Engineer: The target is an endonuclease domain-containing protein from Cardiobacterium: MRTRRNEKLQDYAQTLRHNMTDTERCLWQKIRGGQRGNIKFRRQYVIGNYIADFAAPEIHLIIELDGGQHAERQFYDQQRSLFLQSQGYRVLRFWNHDVLQRTDAVLAEILKYCAI

The starting nanobody is: QVQLVESGGGLAKPGGSLRLSCVATGTIFRGYFLGWYRQAPGKDRELVAEINLNRKPRYADSVKGRFTISRDDAKNAVYLQMSDLKSEDTAVYYCNISPGTLTFGSLGRDNYWGQGTRVTVSS

Modelled complex:
């Protein structure tokens, strides 16, 4: 039986899917619909006690966007990354400014992990 | 300083088998994704097989059912058992280790490659 925390986390994920940031919108428009190697990405994907910004579960890939407050929360970000890795996921992290200003380079990096 | 030493390449006949090995020094494989890539003359390097931290493998479609990747973290080794070899499998094969989390813009960190081992499949 799933806990009430997990059900509330699913509700939060649904809300986040309806309220995309500019960075999320920019990247989502480029990777949605299988347009990168026929890989299906999902937004605000729930895994364990975390919500990943983007995930391709079939290839165990997670994409995380970072708004620059990362240094103050480094310990919590490390725990999140360790958990996702323990579940078999590869995690690619991008700064929001890189997604917005260097979009083609970000996409090229993601494509390296979509080849199969 | 991380070093990857590949072995097991060589000449094989169509339908034959080879087993590639890669052993690391200067690090331990626990916490890393392990992979085999190949590059044929005049072509781009391509992923052949990858095995994650939970020992779950994935394969390129061209080798699925013929190749098996495995890892032995106690020996710091990753293997590629190649069976039913075909001429299109001729390439230089590279061992790769990479961390489970990569931050874009971090130069060359913790993503290591071997020098490669040649596999030739010919009649």
């Amino acid at each position: 039986m799933r806990t009430r925390r997990n059900e509330k986390l699913q509700d939060y994920a649904q809300t986040l899917r309806h309220n995309m940031t500019d960075t999320e919108r920019c990247l989502w428009q480029k990777i949605r619909g299988g347009q990168r190697g026929n890989i299906k990405f999902r937004r605000q994907y729930v895994i364990g006690n975390y919500i990943a910004d983007f995930a391709a579960p079939e290839i165990h890939l997670i994409i995380e966007l970072d708004g620059g407050q990362h240094a103050e929360r480094q310990f919590y970000d490390q725990q999140r990354s360790l958990f996702l890795q323990s579940q078999g996921y590869r995690v690619l992290r991008f700064w929001n400014h890189d997604v917005l200003q260097r979009t083609d380079a970000v996409l090229a990096e993601i494509l390296k992990y979509c080849a199969i | 300083q991380v070093q990857l030493v590949e072995s097991g390449g060589g000449l094989a006949k169509p339908g034959g088998s080879l087993r590639l090995s890669c052993v690391a020094t200067g690090t331990i494989f626990r916490g890393y994704f392990l992979g085999w890539y190949r590059q044929a003359p005049g072509k781009d390097r391509e992923l052949v097989a990858e095995i994650n931290l939970n020992r779950k493998p994935r394969y390129a479609d061209s080798v699925k059912g013929r190749f098996t990747i495995s890892r032995d973290d106690a020996k710091n080794a990753v293997y590629l058992q190649m069976s039913d070899l075909k001429s299109e499998d001729t390439a230089v094969y590279y061992c790769n280790i990479s961390p489970g989390t990569l931050t874009f813009g971090s130069l060359g960190r913790d993503n290591y490659w071997g020098q490669g081992t040649r596999v030739t499949v010919s009649s």

How does it sit?

Analyst: All structures here, and all verdicts on binding, are computed rather than measured. Numbering runs sequentially along each chain.

CDR3 pairs its backbone with a target strand at V91 and R93. Binder L102 rests against target L92 and Y113, and binder F104 against a patch including F94, V106 and E109. In CDR2, E50 forms a salt bridge with target R90, which CDR1's F33 also touches.

Engineer: What does E50→I/N54→F/L102→S do?

Analyst: It underperforms badly in silico, with no reliable pose. The substitutions remove the charge paired with target R90, the amide bonded to target S86's backbone, and the leucine against target L92. Any of these could matter.

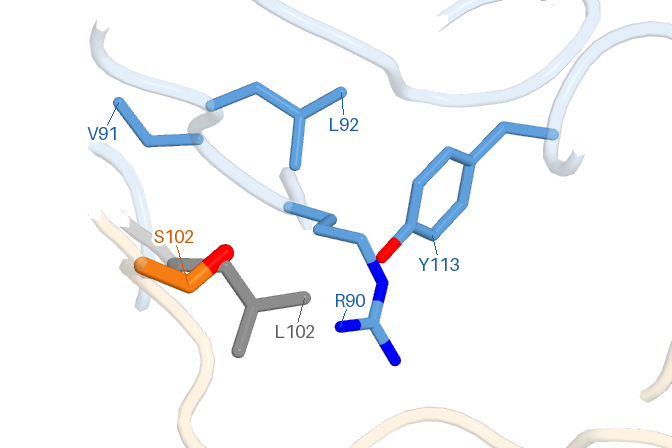
L102→S near target R90, V91, L92 and Y113, with the old side chain gray, the new orange and the target blue. Here and below, any dashes link polar atoms that lie close in one sampled model; the discussion ignores those that don't recur across predictions.

Engineer: And N54→F/R58→L/L102→R?

Analyst: Predicted affinity is far lower, and the placement is uncertain. Leucine cannot reproduce the hydrogen bond from CDR2's R58 to target Y113's backbone, and arginine at 102 may bring charge against nonpolar neighbours.

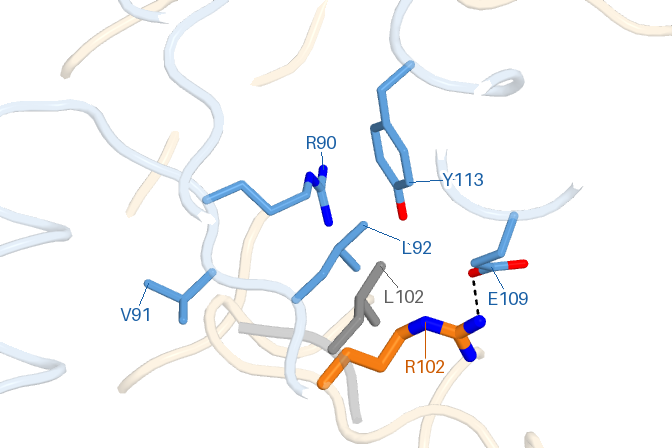
L102→R near target L92, E109 and Y113.

Engineer: How about N52→G/F104→M?

Analyst: It is inferior by the score, without a dependable pose. Glycine lacks the CDR2 amide that bonds to target G88's backbone, and flexible methionine may replace the phenyl ring poorly.

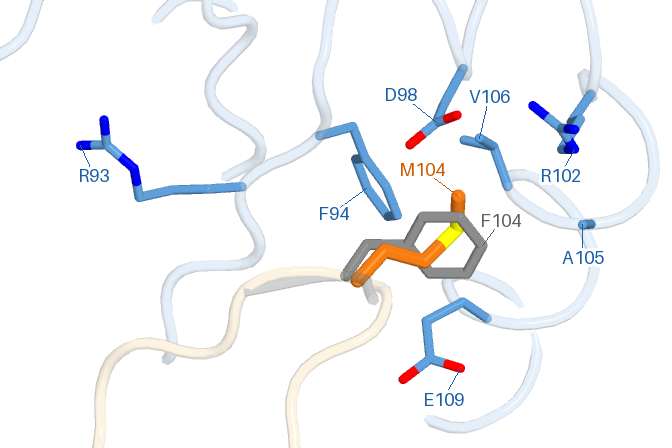
F104→M near target F94, V106 and E109.

Engineer: What about E50→Y/G100→F/F104→Q?

Analyst: That is predicted to be very harmful. No clear pose emerges, but it removes the acid facing target R90, adds bulk beside target V91, and makes a hydrophobic packing residue polar.

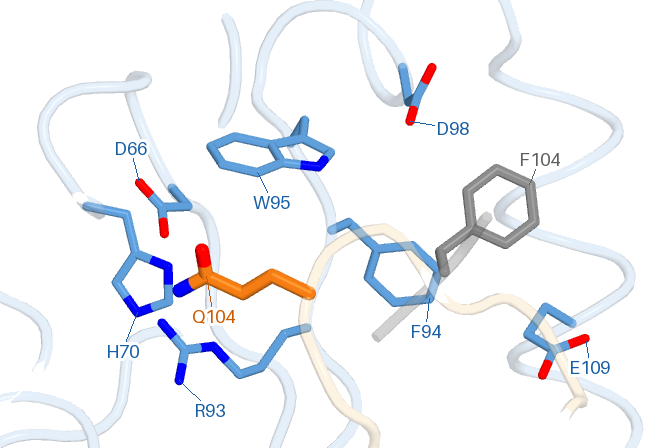
F104→Q, overlaid on the template's pose, near target R93, F94 and W95.

Engineer: And L53→N/G100→T?

Analyst: This mutant outperforms the start in silico and becomes the template. CDR2's L53 only lay against target Q85, whereas asparagine hydrogen-bonds to its backbone. Binder T100 keeps the pairing with target V91 and adds packing on Q85. Binder F33 now reaches target G88, although T101 loses its bond to target Q85. A better fit around that glutamine may explain the gain.

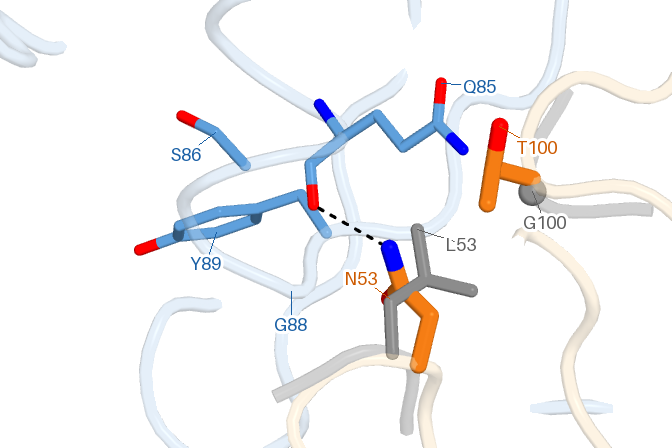
L53→N/G100→T near target Q85, S86, G88 and Y89.

Engineer: What does P99→L/F104→M do to that template?

Analyst: Predicted affinity drops sharply, leaving no trustworthy pose. Binder P99 only grazes target R90, so its value may lie in shaping CDR3, but the ring against target F94 is also gone.

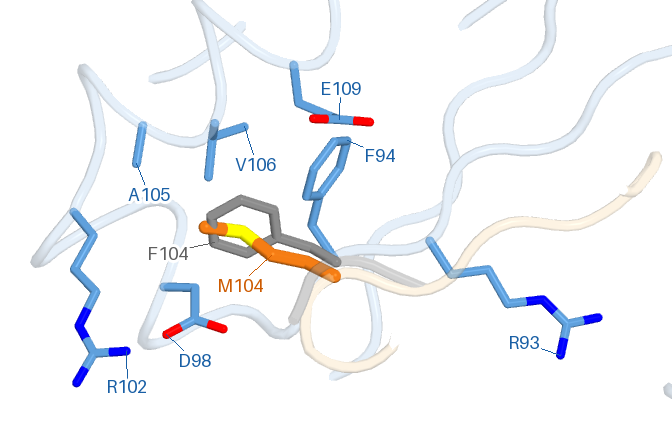
F104→M near target R93, F94 and V106.

Engineer: And E50→Q/P99→Y?

Analyst: It is far inferior by the score. With the pose unresolved, I can only infer that neutral glutamine gives up a useful salt bridge to target R90, or that tyrosine disturbs the loop.

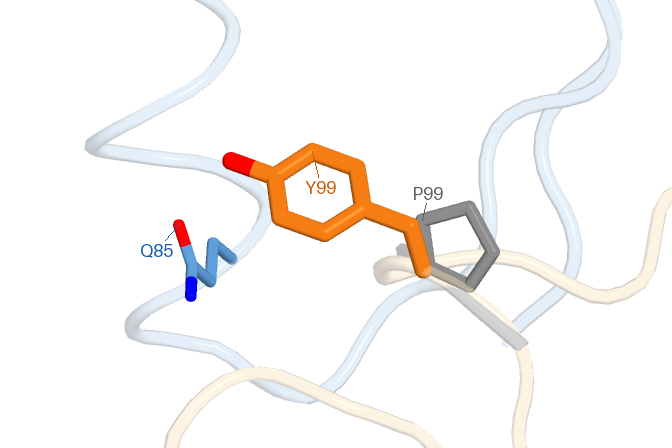
P99→Y, overlaid on the template's pose, near target Q85.

Engineer: How does F33→P/N52→Q fare?

Analyst: It underperforms heavily in silico and has no settled placement. Proline removes the aromatic ring covering target G88, Y89 and R90, while the longer glutamine may misplace the bond to target G88.

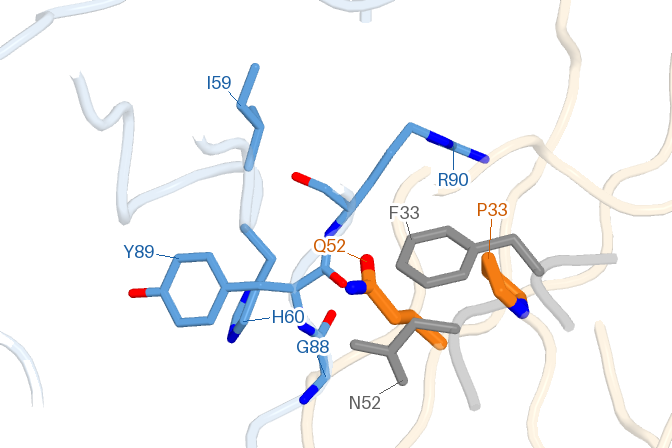
F33→P/N52→Q, overlaid on the template's pose, near target H60, G88 and R90.

Engineer: What about S98→N/L102→Y/F104→Y?

Analyst: Predicted affinity is much lower, with no credible pose. Binder S98 hydrogen-bonds to target R90, and the other two line the target strand. All three grow, which may crowd the pairing.

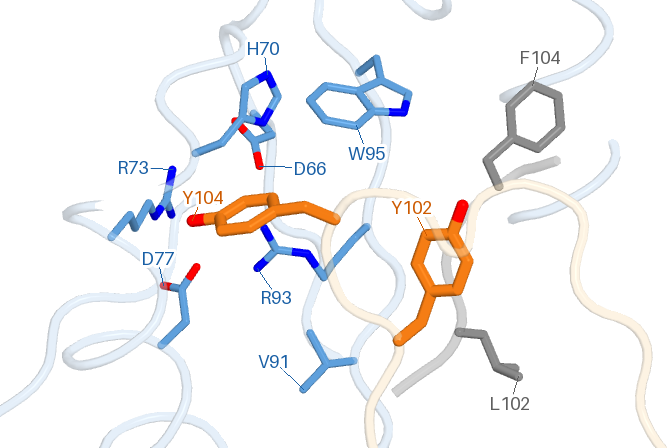
L102→Y/F104→Y, overlaid on the template's pose, near target V91, R93 and W95.

Engineer: And F33→W/F104→L?

Analyst: The pair is predicted to be very harmful, and its placement is doubtful. Both stay hydrophobic, so shape may be responsible: a larger ring by target Y89, or a smaller side chain by target F94.

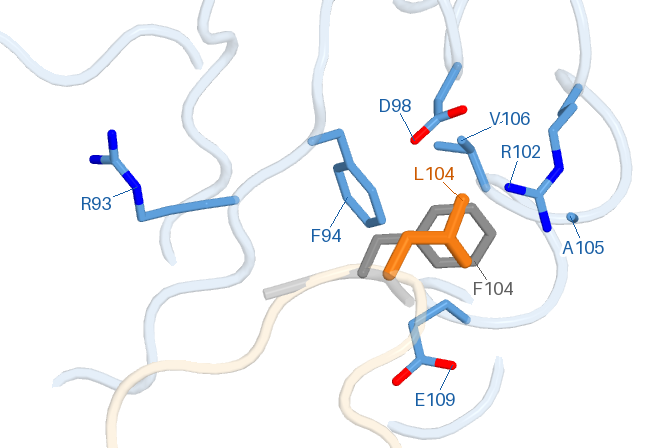
F104→L near target F94, A105 and V106.

Engineer: What does K56→L/L102→H give?

Analyst: It is predicted to be harmless but no real gain, so the template stays. CDR2 position 56 touches target H60 either way. Binder H102 keeps the strand pairing and contact with target L92, trading packing on Y113 for a hydrogen bond to E109, perhaps an even exchange.

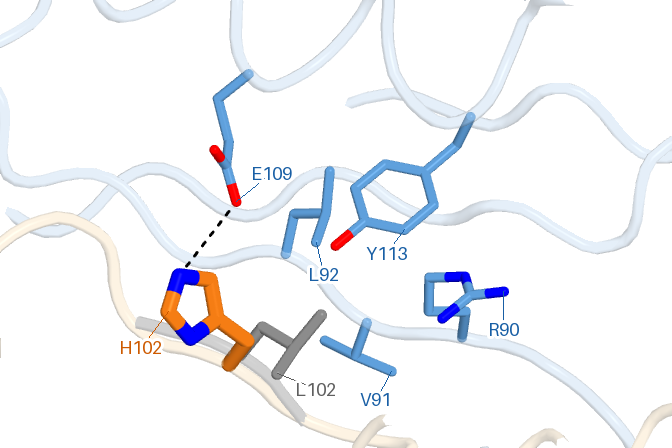
L102→H near target L92, E109 and Y113.

Engineer: And G31→E/T100→D/T101→I?

Analyst: It is greatly inferior by the score, with no firm pose. In the template, CDR1's G31 brushes target Q85 and binder T100 lies against it, so two acids there may be poorly accommodated. The effect of replacing T101, beside target V91 and R93, cannot be separated.

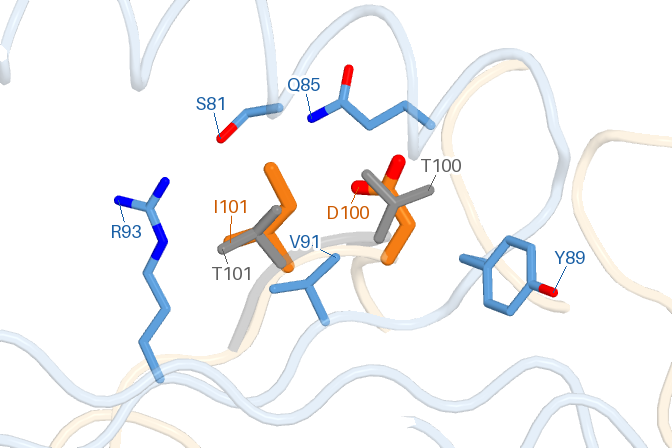
T100→D/T101→I near target S81, Q85, V91 and R93.

Engineer: How about T101→I/L102→I?

Analyst: Predicted affinity is higher, and this becomes the template. Binder I101 gives up target V91, keeps R93, and reaches the helix at S81 and Q85, while binder T100 gains a hydrogen bond to Q85. Binder I102 retains leucine's contacts. The added helix packing plausibly helps, though neither substitution appears alone.

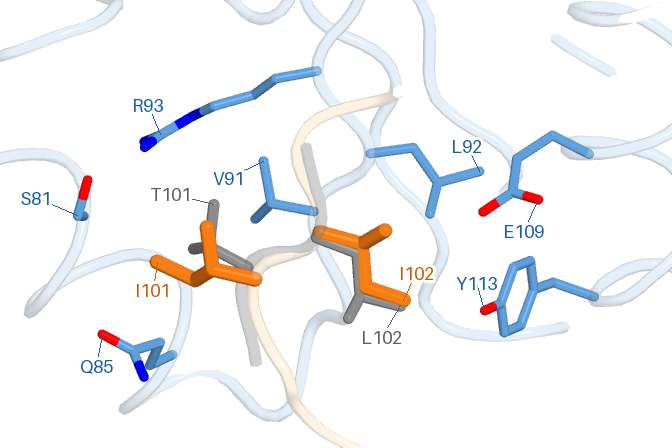
T101→I/L102→I near target S81, Q85, L92 and Y113.

Engineer: And N53→G/R58→K?

Analyst: It underperforms by a wide margin in silico. Glycine loses the bond to target Q85. Lysine bonds to target I59's backbone, where arginine reached those of Y113 and A115. Binder N52 and N54 also lose contact with target G88, suggesting that CDR2 loosens.

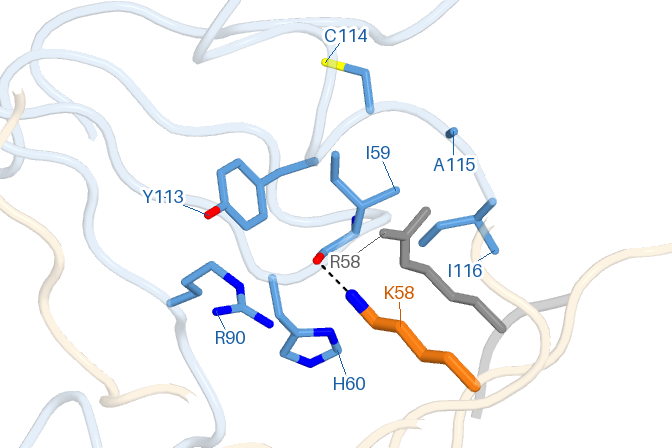
R58→K near target I59, Y113 and A115.

Engineer: What about N54→R/F104→P/L107→R?

Analyst: The combination is predicted to be helpful and becomes the template. Binder R54 trades the bond to target S86 for packing on Q87, still touching G88. Proline at 104 has no backbone NH and loses the pairing with target R93, but lies against R93, F94 and W95. CDR3's L107 had no lasting contact, whereas arginine bonds to target R93's backbone, touches F94 and forms a salt bridge with E109. It may take over phenylalanine's role.

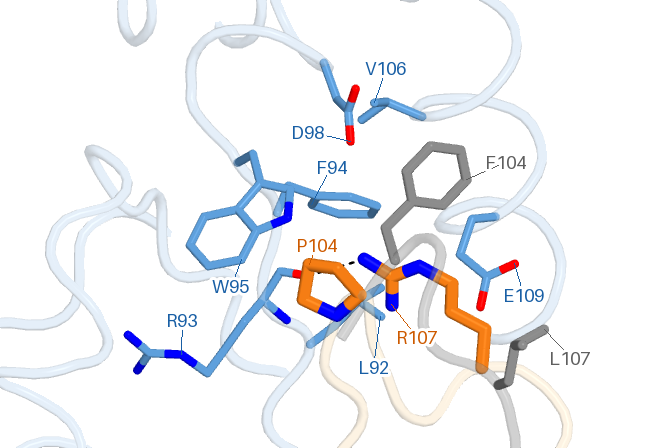
F104→P/L107→R near target R93, F94, W95 and E109.

Engineer: And R58→K/I101→E/I102→V?

Analyst: Predicted affinity falls steeply. Binder E101 gains a salt bridge with target R93 and a hydrogen bond to Q85, but loses the packing on S81 and L82. Lysine and the smaller valine both lose target Y113. The new polar contacts apparently cannot make up for these losses.

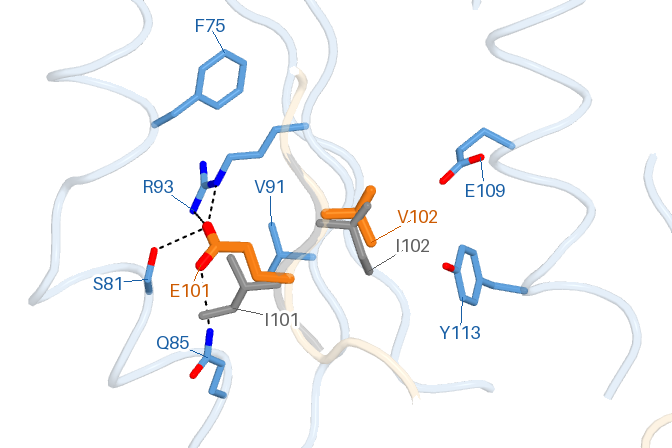
I101→E/I102→V near target S81, Q85, R93 and Y113.

Engineer: Which design comes out best?

Analyst: The one carrying L53→N/N54→R/G100→T/T101→I/L102→I/F104→P/L107→R, which is far superior to the start by the score and has a confidently modelled interface: QVQLVESGGGLAKPGGSLRLSCVATGTIFRGYFLGWYRQAPGKDRELVAEINNRRKPRYADSVKGRFTISRDDAKNAVYLQMSDLKSEDTAVYYCNISPTIITPGSRGRDNYWGQGTRVTVSS

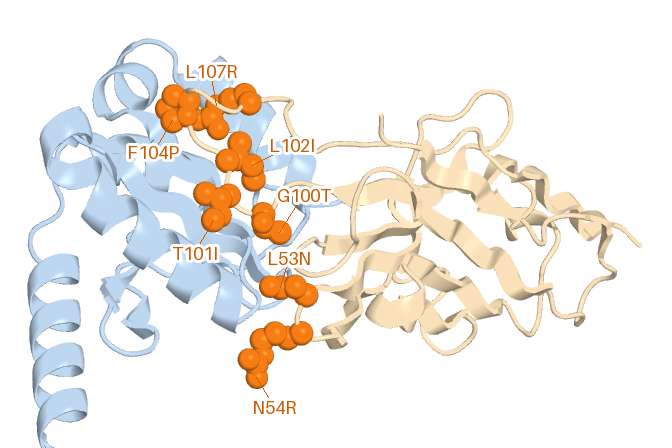
The final complex, with the target pale blue, the binder pale orange and substituted side chains as orange spheres.

Engineer: So what does this target want?

Analyst: The predictions favor a CDR3 backbone paired with target V91 and R93, with threonine at binder position 100, isoleucine at 101 against the helix, and isoleucine at 102 against target L92 and Y113, though histidine seems tolerated there. Around target R90, they favor binder F33, the acidic E50, S98 and P99. Binder N52, N53 and R58 supply hydrogen bonds to the target backbone. The patch at target F94 and E109 suits either binder F104 or, better, P104 with R107, seen together with R54.

They disfavor mutants that remove the acid at 50, put acids beside target Q85, shorten R58 to lysine, or replace F104 without compensation. Since every mutant combines substitutions, these preferences for individual positions remain inferences.